# A minibinder against Coemansia profilin

The starting design is a 68-residue minibinder with three helices and a proline-rich loop after the first. The loop lies across aromatic side chains of the target, the actin-binding protein profilin from Coemansia, while helices 2 and 3 rest against the target's helices.

Target sequence: MSGWDQYVQQIASMGGVEKVAIVGEYHDASTNAVQKSVWAKNSGFKDDAASTKCLLDLLDFQNNIPTFQASGIYPEPNVKFMFVRPDENYIVGKKNQDTLYVVSFKQGVFVVIHNSEGVAGNILNTVNKLADHIRTSYGA

Starting design: SSSLSEEEEEERRRGAPPPPPPEDQIRFLEELAEDMEEEVKRTGDPKGRRQLERFREAFEEMKREAAQ

Folding the sequences together gives this model.
Amino acid sequence: MSGWDQYVQQIASMGGVEKVAIVGEYHDASTNAVQKSVWAKNSGFKDDAASTKCLLDLLDFQNNIPTFQASGIYPEPNVKFMFVRPDENYIVGKKNQDTLYVVSFKQGVFVVIHNSEGVAGNILNTVNKLADHIRTSYGA
Amino acid sequence: SSSLSEEEEEERRRGAPPPPPPEDQIRFLEELAEDMEEEVKRTGDPKGRRQLERFREAFEEMKREAAQ
Repeated sequence: MSGWDQYVQQIASMGGVEKVAIVGEYHDASTNAVQKSVWAKNSGFKDDAASTKCLLDLLDFQNNIPTFQASGIYPEPNVKFMFVRPDENYIVGKKNQDTLYVVSFKQGVFVVIHNSEGVAGNILNTVNKLADHIRTSYGA
Repeated sequence: SSSLSEEEEEERRRGAPPPPPPEDQIRFLEELAEDMEEEVKRTGDPKGRRQLERFREAFEEMKREAAQ
């Protein structure tokens, strides 16, 4: 189990949290290639190519705010969250009683979906603090 | 460092960078749990108390697995 998996498990433990992923962009010095990938996720997100593409597309969320406002946010194929609000480092979406956060830590994003049992402010605050921790660890 | 653990090699092969060092991760999660405790005390929210309990249980399990 990687340390990225451990962050996913900590967020998922908070009750009401159904789906958690960490998606990132990494420059592999051995290949000199920039790679976008899902670094970790729980079983709530599917592994297939379409589901992975939806997550990878969220890496660029800060450049897509007008699209999200007009058309919604799709963290999964055919699953639309209505855009609620932006912030400097994250966005919030809502679908029925489910809430979506996409939170940037610069090299990547947390993607978190919780249901109505989740304490929204606590979950978002935890994810924001994790994002700050990661940014600080990599000198950003 | 000059050597990589088995987990670090697997992460490199998967295209993810190494995560923060385990000791930094543990220290951060302890501080985060303390911050959550302070917020729960301030608000008195029983849902927040249950969240904190679950968070701490998962954190203790993580520490047990790391010690194996």

The binder's loop, from Ala16 to Pro20, meets target Trp4, Tyr7, Tyr26, Trp39 and Tyr138. Helix 2 covers target Thr126, Lys129, Leu130 and His133, and helix 3 runs past target Gln6, Gln10 and Met14. All structures and outcomes here are computed, so experiments could tell a different story. Mutations always refer to the binder, and each mutant is made from the running best and compared with it.

## Helix 2 and its neighbors

The p.Met36Ile mutant is a poorer predicted binder than the starting design. Met36 on helix 2 only grazes target Met14 and Thr126, and isoleucine stays just as marginal while also brushing target Asn122. Its branching next to the backbone may suit the helix less well, but the contacts offer no clear explanation.

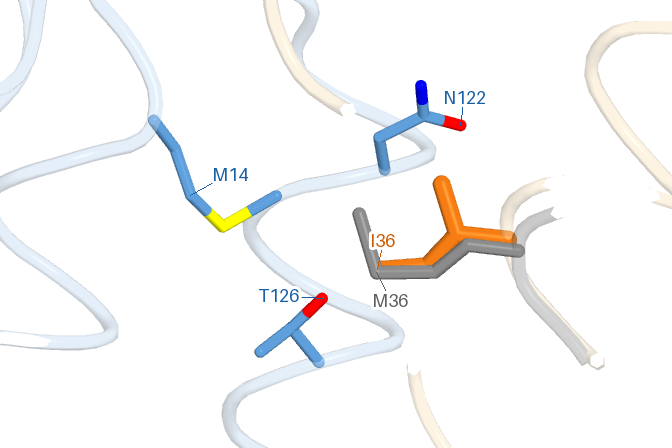
The p.Met36Ile site, with the old side chain in gray, the new one in orange and target Met14, Asn122 and Thr126 in blue. In every panel, a dashed line is a polar contact in that particular model; the text follows the consensus of the predictions, so the two can differ.

With p.Phe28Arg, computed binding goes down sharply. The helix 2 phenylalanine lies against target Lys129, Leu130 and His133, whereas the mutant cannot be placed reliably. A positive charge is probably unwelcome beside a leucine and a lysine.

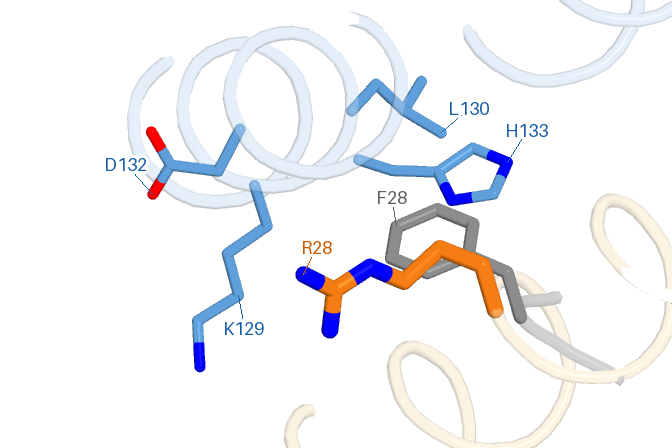
Mutation p.Phe28Arg beside target Lys129, Leu130, Asp132 and His133.

The pair p.Pro19Ile/p.Lys47Phe is strongly disfavored by the calculation. Loop residue Pro19 rests on target Gly3 and Trp4, and Lys47 on helix 3 just reaches target Val119. No dependable pose emerges for the mutant, and this result alone cannot divide the blame.

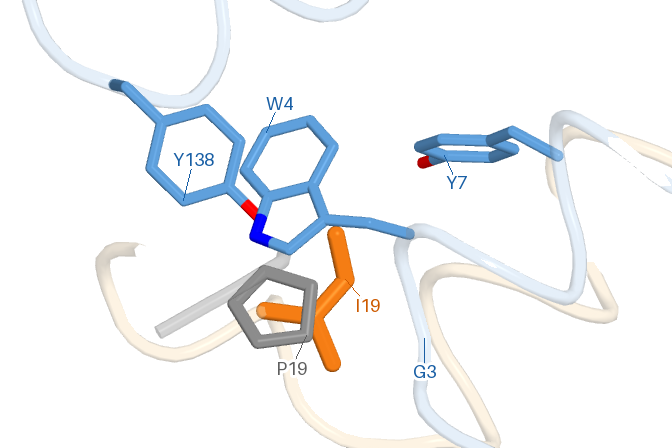
Mutation p.Pro19Ile with target Gly3, Trp4, Tyr7 and Tyr138.

The p.Leu29Phe mutant is predicted to bind more tightly and becomes the running best. Leucine at this helix 2 position contacts target Gln10, and phenylalanine keeps that contact while adding target Tyr7. The larger ring likely fills the space better and gives the tyrosine an aromatic partner.

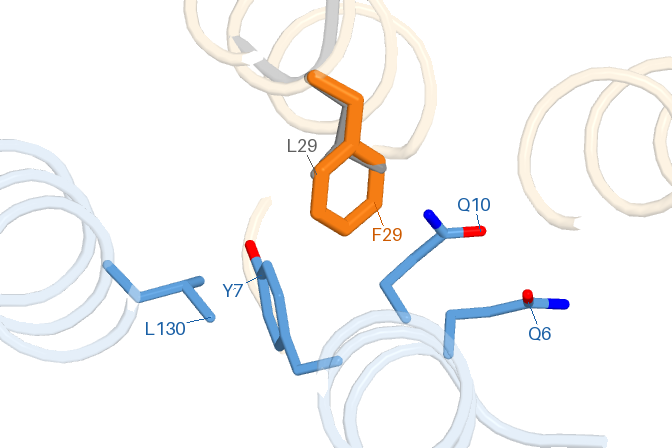
Mutation p.Leu29Phe among target Gln6, Tyr7, Gln10 and Leu130.

## The proline-rich loop and helix 1

For p.Pro17Phe/p.Pro19Trp, predicted binding is greatly reduced. Binder Pro17 nestles among target Trp4, Tyr26 and Trp39, with a backbone hydrogen bond to that Trp4, and binder Pro19 lies alongside. The mutant's placement is uncertain. The bulky rings may not fit, or the loop may lose the extended shape that consecutive prolines encourage.

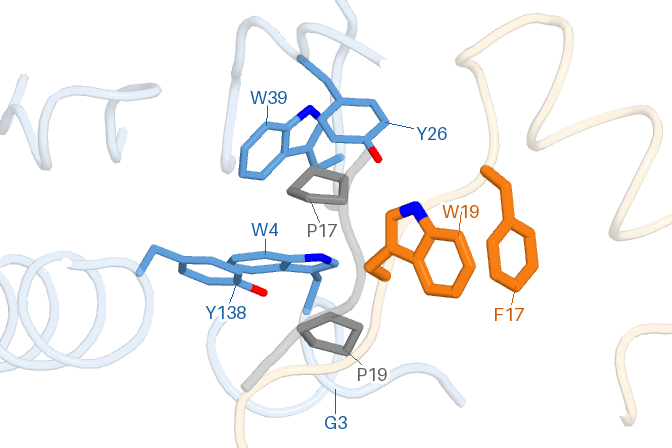
The p.Pro17Phe/p.Pro19Trp mutant laid onto the earlier pose, with target Gly3, Trp4, Tyr26, Trp39 and Tyr138.

With p.Pro17Met, predicted binding is essentially unchanged, and the mutation is not kept. Methionine preserves the backbone hydrogen bond and the aromatic contacts, and extends to target Gln107 and Tyr138. A flexible nonpolar side chain can evidently stand in here, although its extra contacts bring no net gain.

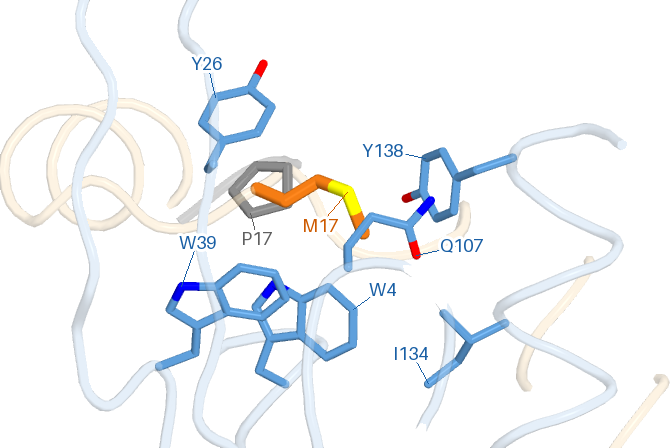
Mutation p.Pro17Met among target Trp4, Tyr26, Trp39, Gln107 and Tyr138.

Computed binding stays about level with p.Glu6Tyr, so the running best stands. Neither side chain at this helix 1 position makes lasting contact with the target, which fits the lack of an effect.

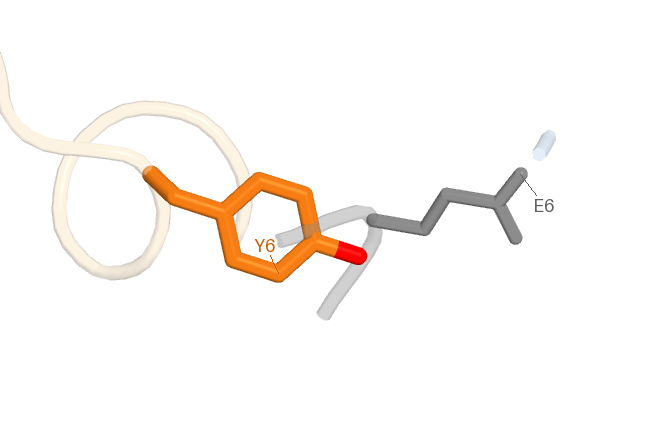
The p.Glu6Tyr site, with the old binder laid onto the new pose and no target residue near enough to draw.

## Helices 3 and 1 near the target's N-terminus

The p.Ala58Arg mutation is favored by the calculation and joins Phe29 in the running best. Alanine on helix 3 scarcely reaches target Gln10 and Ser13. Arginine lies along target Gln9, Gln10 and Ser13 and hydrogen-bonds to target Gln6. Its long chain and polar tip appear well matched to this glutamine-rich surface.

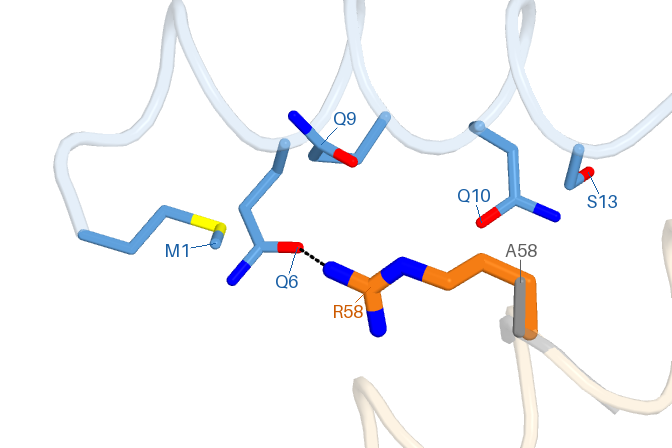
Mutation p.Ala58Arg facing target Gln6, Gln9, Gln10 and Ser13.

The pair p.Glu11Arg/p.Glu65Arg leaves predicted binding much as it was and is not carried forward. Glu11 on helix 1 hydrogen-bonds to target Ser2 and touches target Trp4, while its replacement only skims target Tyr26. On helix 3, position 65 loses a glancing contact with target Gln6. These interactions seem dispensable.

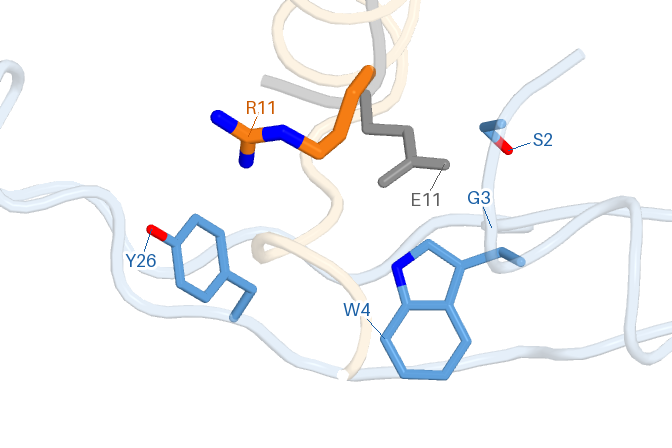
Mutation p.Glu11Arg near target Ser2, Gly3, Trp4 and Tyr26.

## The loop and helix 2 along the aromatic surface

The p.Pro17Met/p.Pro19Ile mutant is a far poorer predicted binder. Both new residues retain the old contacts and add others, including a backbone hydrogen bond from Ile19 to target Tyr138, but binder Pro20 comes away from target Trp4. Since p.Pro17Met alone is neutral in an earlier background, suspicion falls on position 19.

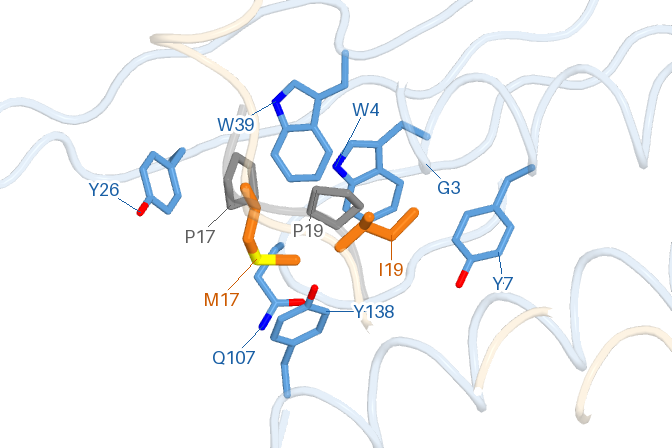
Mutations p.Pro17Met/p.Pro19Ile with target Gly3, Trp4, Tyr26, Trp39 and Tyr138.

With p.Pro19Tyr/p.Pro20Trp, computed binding goes down steeply. The binder shifts, and Tyr19 has no stable hold on the target. Pro20 sits against target Trp4, Tyr7 and Ser137, whereas Trp20 meets target Tyr7, Leu130 and His133. Binder Ala16 also leaves target Trp39, suggesting that the larger rings displace the loop as a whole.

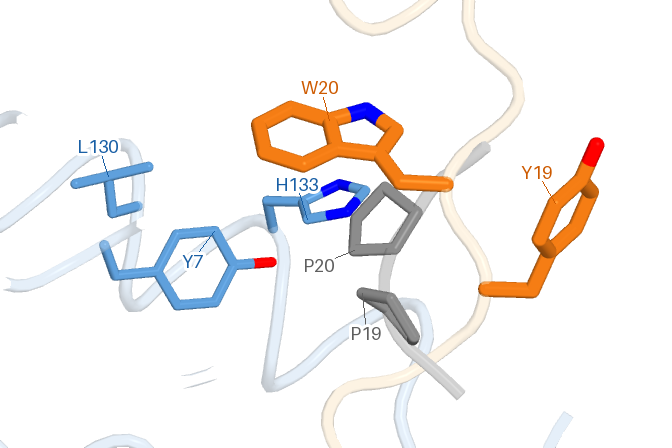
Mutations p.Pro19Tyr/p.Pro20Trp, with the old binder laid onto the new pose, beside target Tyr7, Leu130 and His133.

The p.Phe28Asp/p.Phe29Glu mutant is predicted to bind much more weakly. The helix 2 rings together cover target Tyr7, Gln10, Lys129, Leu130 and His133, and with acids in their place no trustworthy pose is found. Burying carboxylates against the tyrosine and leucine probably costs more than the nearby lysine can repay.

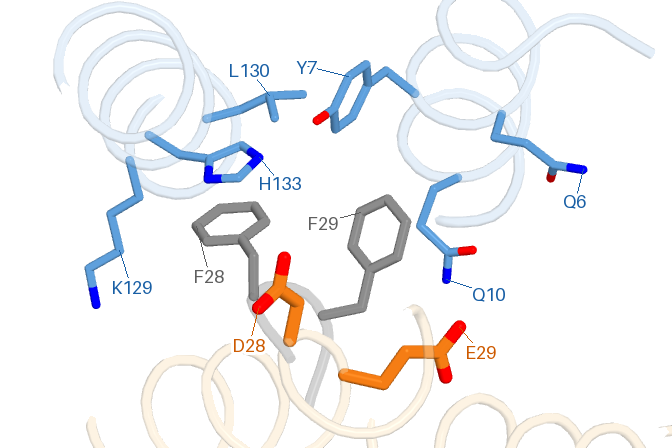
The p.Phe28Asp/p.Phe29Glu mutant laid onto the earlier pose, with target Tyr7, Gln10, Lys129, Leu130 and His133.

For p.Pro17Ser/p.Phe29Met, predicted binding is sharply reduced. Serine keeps the backbone hydrogen bond to target Trp4 and the contact with target Trp39, but loses target Tyr26. Binder Pro20 also parts from target Trp4. Met29 retains the ring's partners and adds target Leu130. Thinner loop packing or the missing ring could each be responsible.

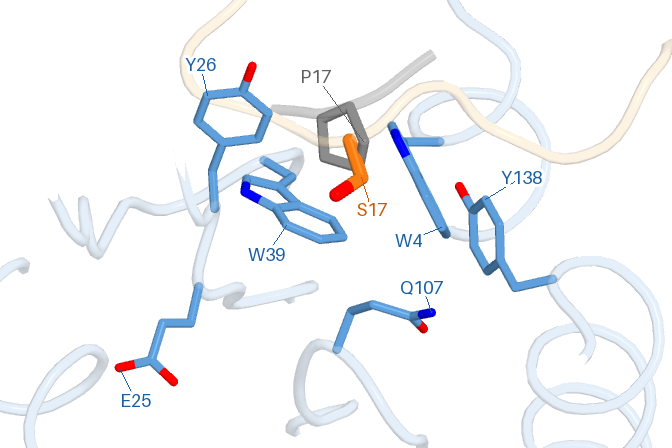
Mutation p.Pro17Ser among target Trp4, Tyr26, Trp39 and Tyr138.

On its own, p.Pro19Ile is heavily disfavored by the calculation. Isoleucine still contacts target Gly3 and Trp4 and gains a backbone hydrogen bond to target Tyr138, yet binder Pro20 loses target Trp4 and Tyr7. Proline's ring restricts the backbone, so Pro19 may matter chiefly by positioning its neighbor. That would fit the large predicted losses in all the double mutants that replace it.

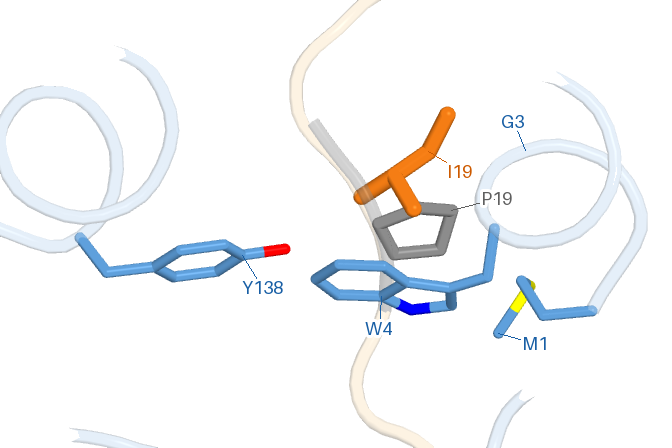
Mutation p.Pro19Ile beside target Met1, Gly3, Trp4 and Tyr138.

## Helix 3 and the approach to the loop

The p.Arg58Val mutant is a much poorer predicted binder. Valine still meets target Gln9, Gln10 and Ser13 but cannot make arginine's hydrogen bond to target Gln6. The backbone hydrogen bond from binder Phe55 to target Gln10 also disappears. Taken with alanine, this suggests that the position rewards reach and hydrogen bonding beyond simple contact.

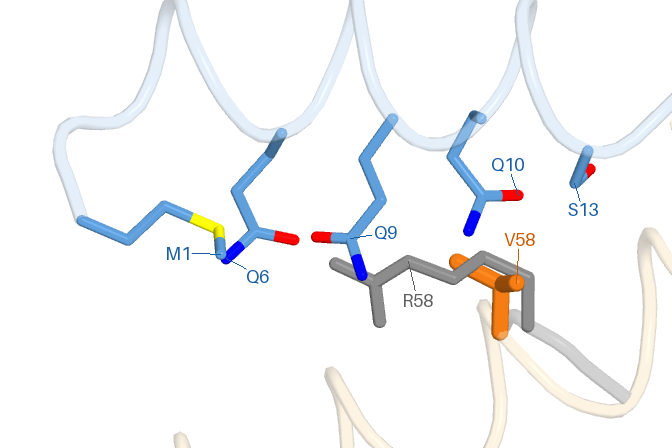
Mutation p.Arg58Val facing target Gln6, Gln9, Gln10 and Ser13.

With p.Glu11Ala/p.Ala16Met, computed binding hardly moves, and neither mutation is kept. Position 11 trades target Ser2 and Trp4 for target Tyr26, while Met16 leans on target Trp39 as alanine does. Once again, the hydrogen bond from binder Glu11 appears expendable.

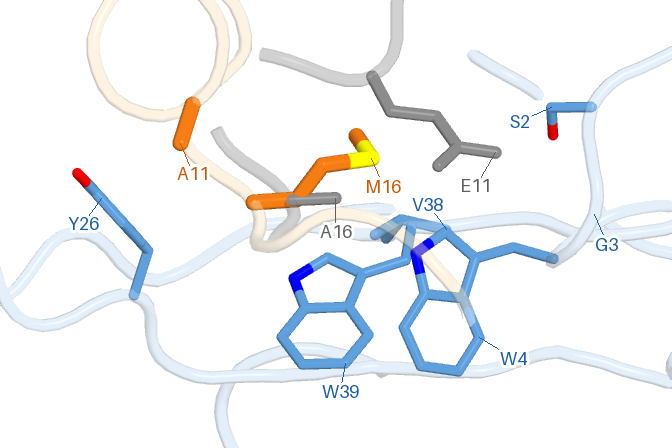
Mutations p.Glu11Ala/p.Ala16Met with target Ser2, Trp4, Tyr26 and Trp39.

The p.Phe59Gln mutant is predicted to bind more weakly. Both side chains merely brush target Gln10, so their direct contacts do not explain the result. The phenylalanine may help support the binder's own fold.

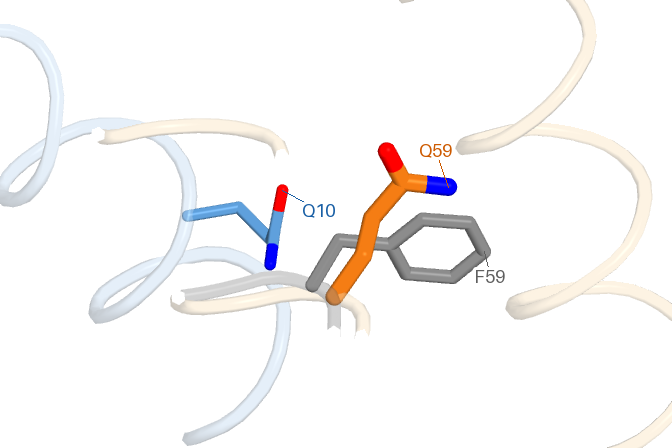
Mutation p.Phe59Gln near target Gln10.

For p.Gly48Ala, predicted binding is about the same, and the running best keeps its glycine. Either residue at this helix 3 position sits at the fringe of target Val119 and Asn122, where an added methyl group seems to matter little.

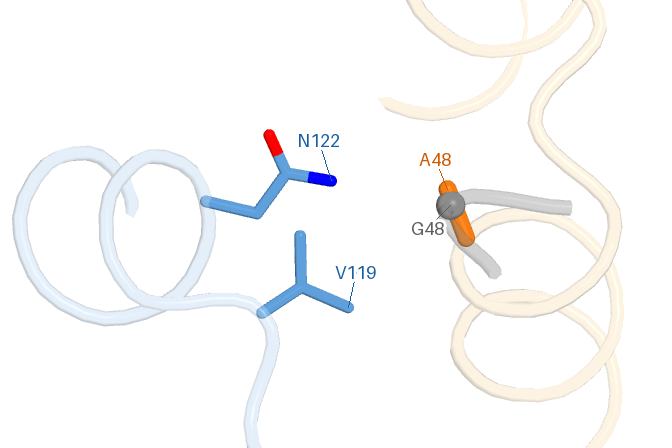
Mutation p.Gly48Ala near target Val119 and Asn122.

## The target-facing side of helix 2

With p.Phe28Ile/p.Met36Leu, predicted binding is improved, and both mutations enter the running best. Ile28 gives up target Lys129 but stays against target Leu130 and His133. Leu36 settles onto target Met14 and Asn122, where methionine makes only light contact with the target. Nearby, binder Pro20 gains target His133, and binder Phe29 gains target Gln6 and Leu130. The helix may seat more snugly, but neither mutation is tested alone, so neither can take the credit.

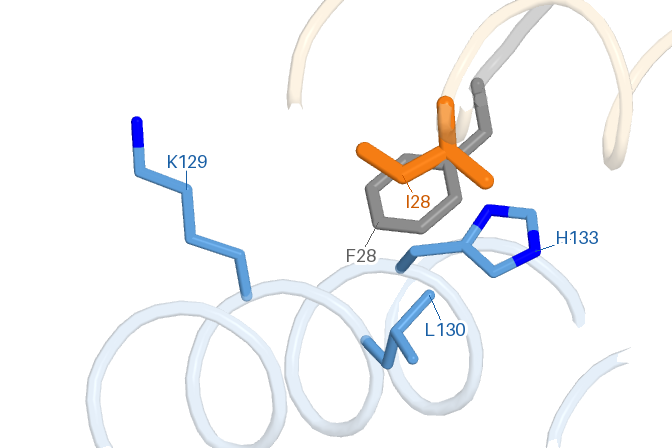
Mutation p.Phe28Ile beside target Lys129, Leu130 and His133.

## The whole interface

The best design overall is p.Phe28Ile/p.Leu29Phe/p.Met36Leu/p.Ala58Arg, a far better predicted binder than the starting design.

Final design: SSSLSEEEEEERRRGAPPPPPPEDQIRIFEELAEDLEEEVKRTGDPKGRRQLERFRERFEEMKREAAQ

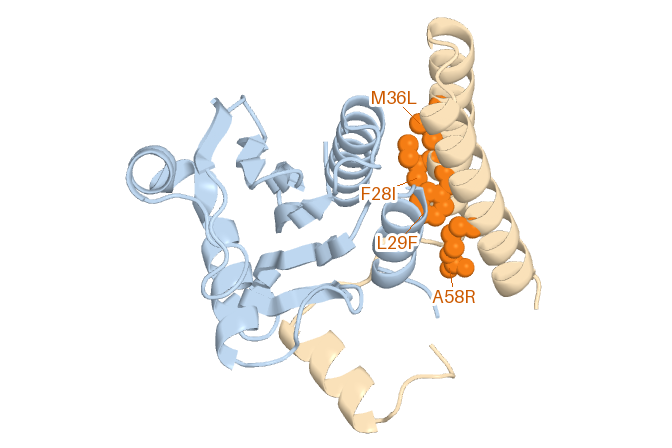
The final complex, with the target in pale blue, the binder in pale orange and side chains that differ from the start as orange spheres.

The predictions favor a proline-rich loop across target Trp4, Tyr7 and Tyr138. Binder position 19 is best left as proline, and Pro20 appears to be a central packing residue, though it is never changed alone. Position 17 accepts methionine as well as proline.

On helix 2, they favor a nonpolar face: phenylalanine at 29 against target Tyr7, and isoleucine at 28 paired with leucine at 36 to cover target Leu130, His133 and Met14. On helix 3, they favor a long hydrogen-bond donor, arginine, at 58 beside the target's glutamines, and phenylalanine over glutamine at 59. The salt bridge from binder Asp35 to target Lys129 and the contacts of binder Gln25, Leu32, Gln51 and Phe55 are present in both the starting and final designs, but their worth is untested.

The changes tried on helix 1 make little predicted difference. What the predictions advise against is charge in the patch around binder positions 28 and 29, bulky replacements for the prolines at 19 and 20, and a short nonpolar side chain at 58.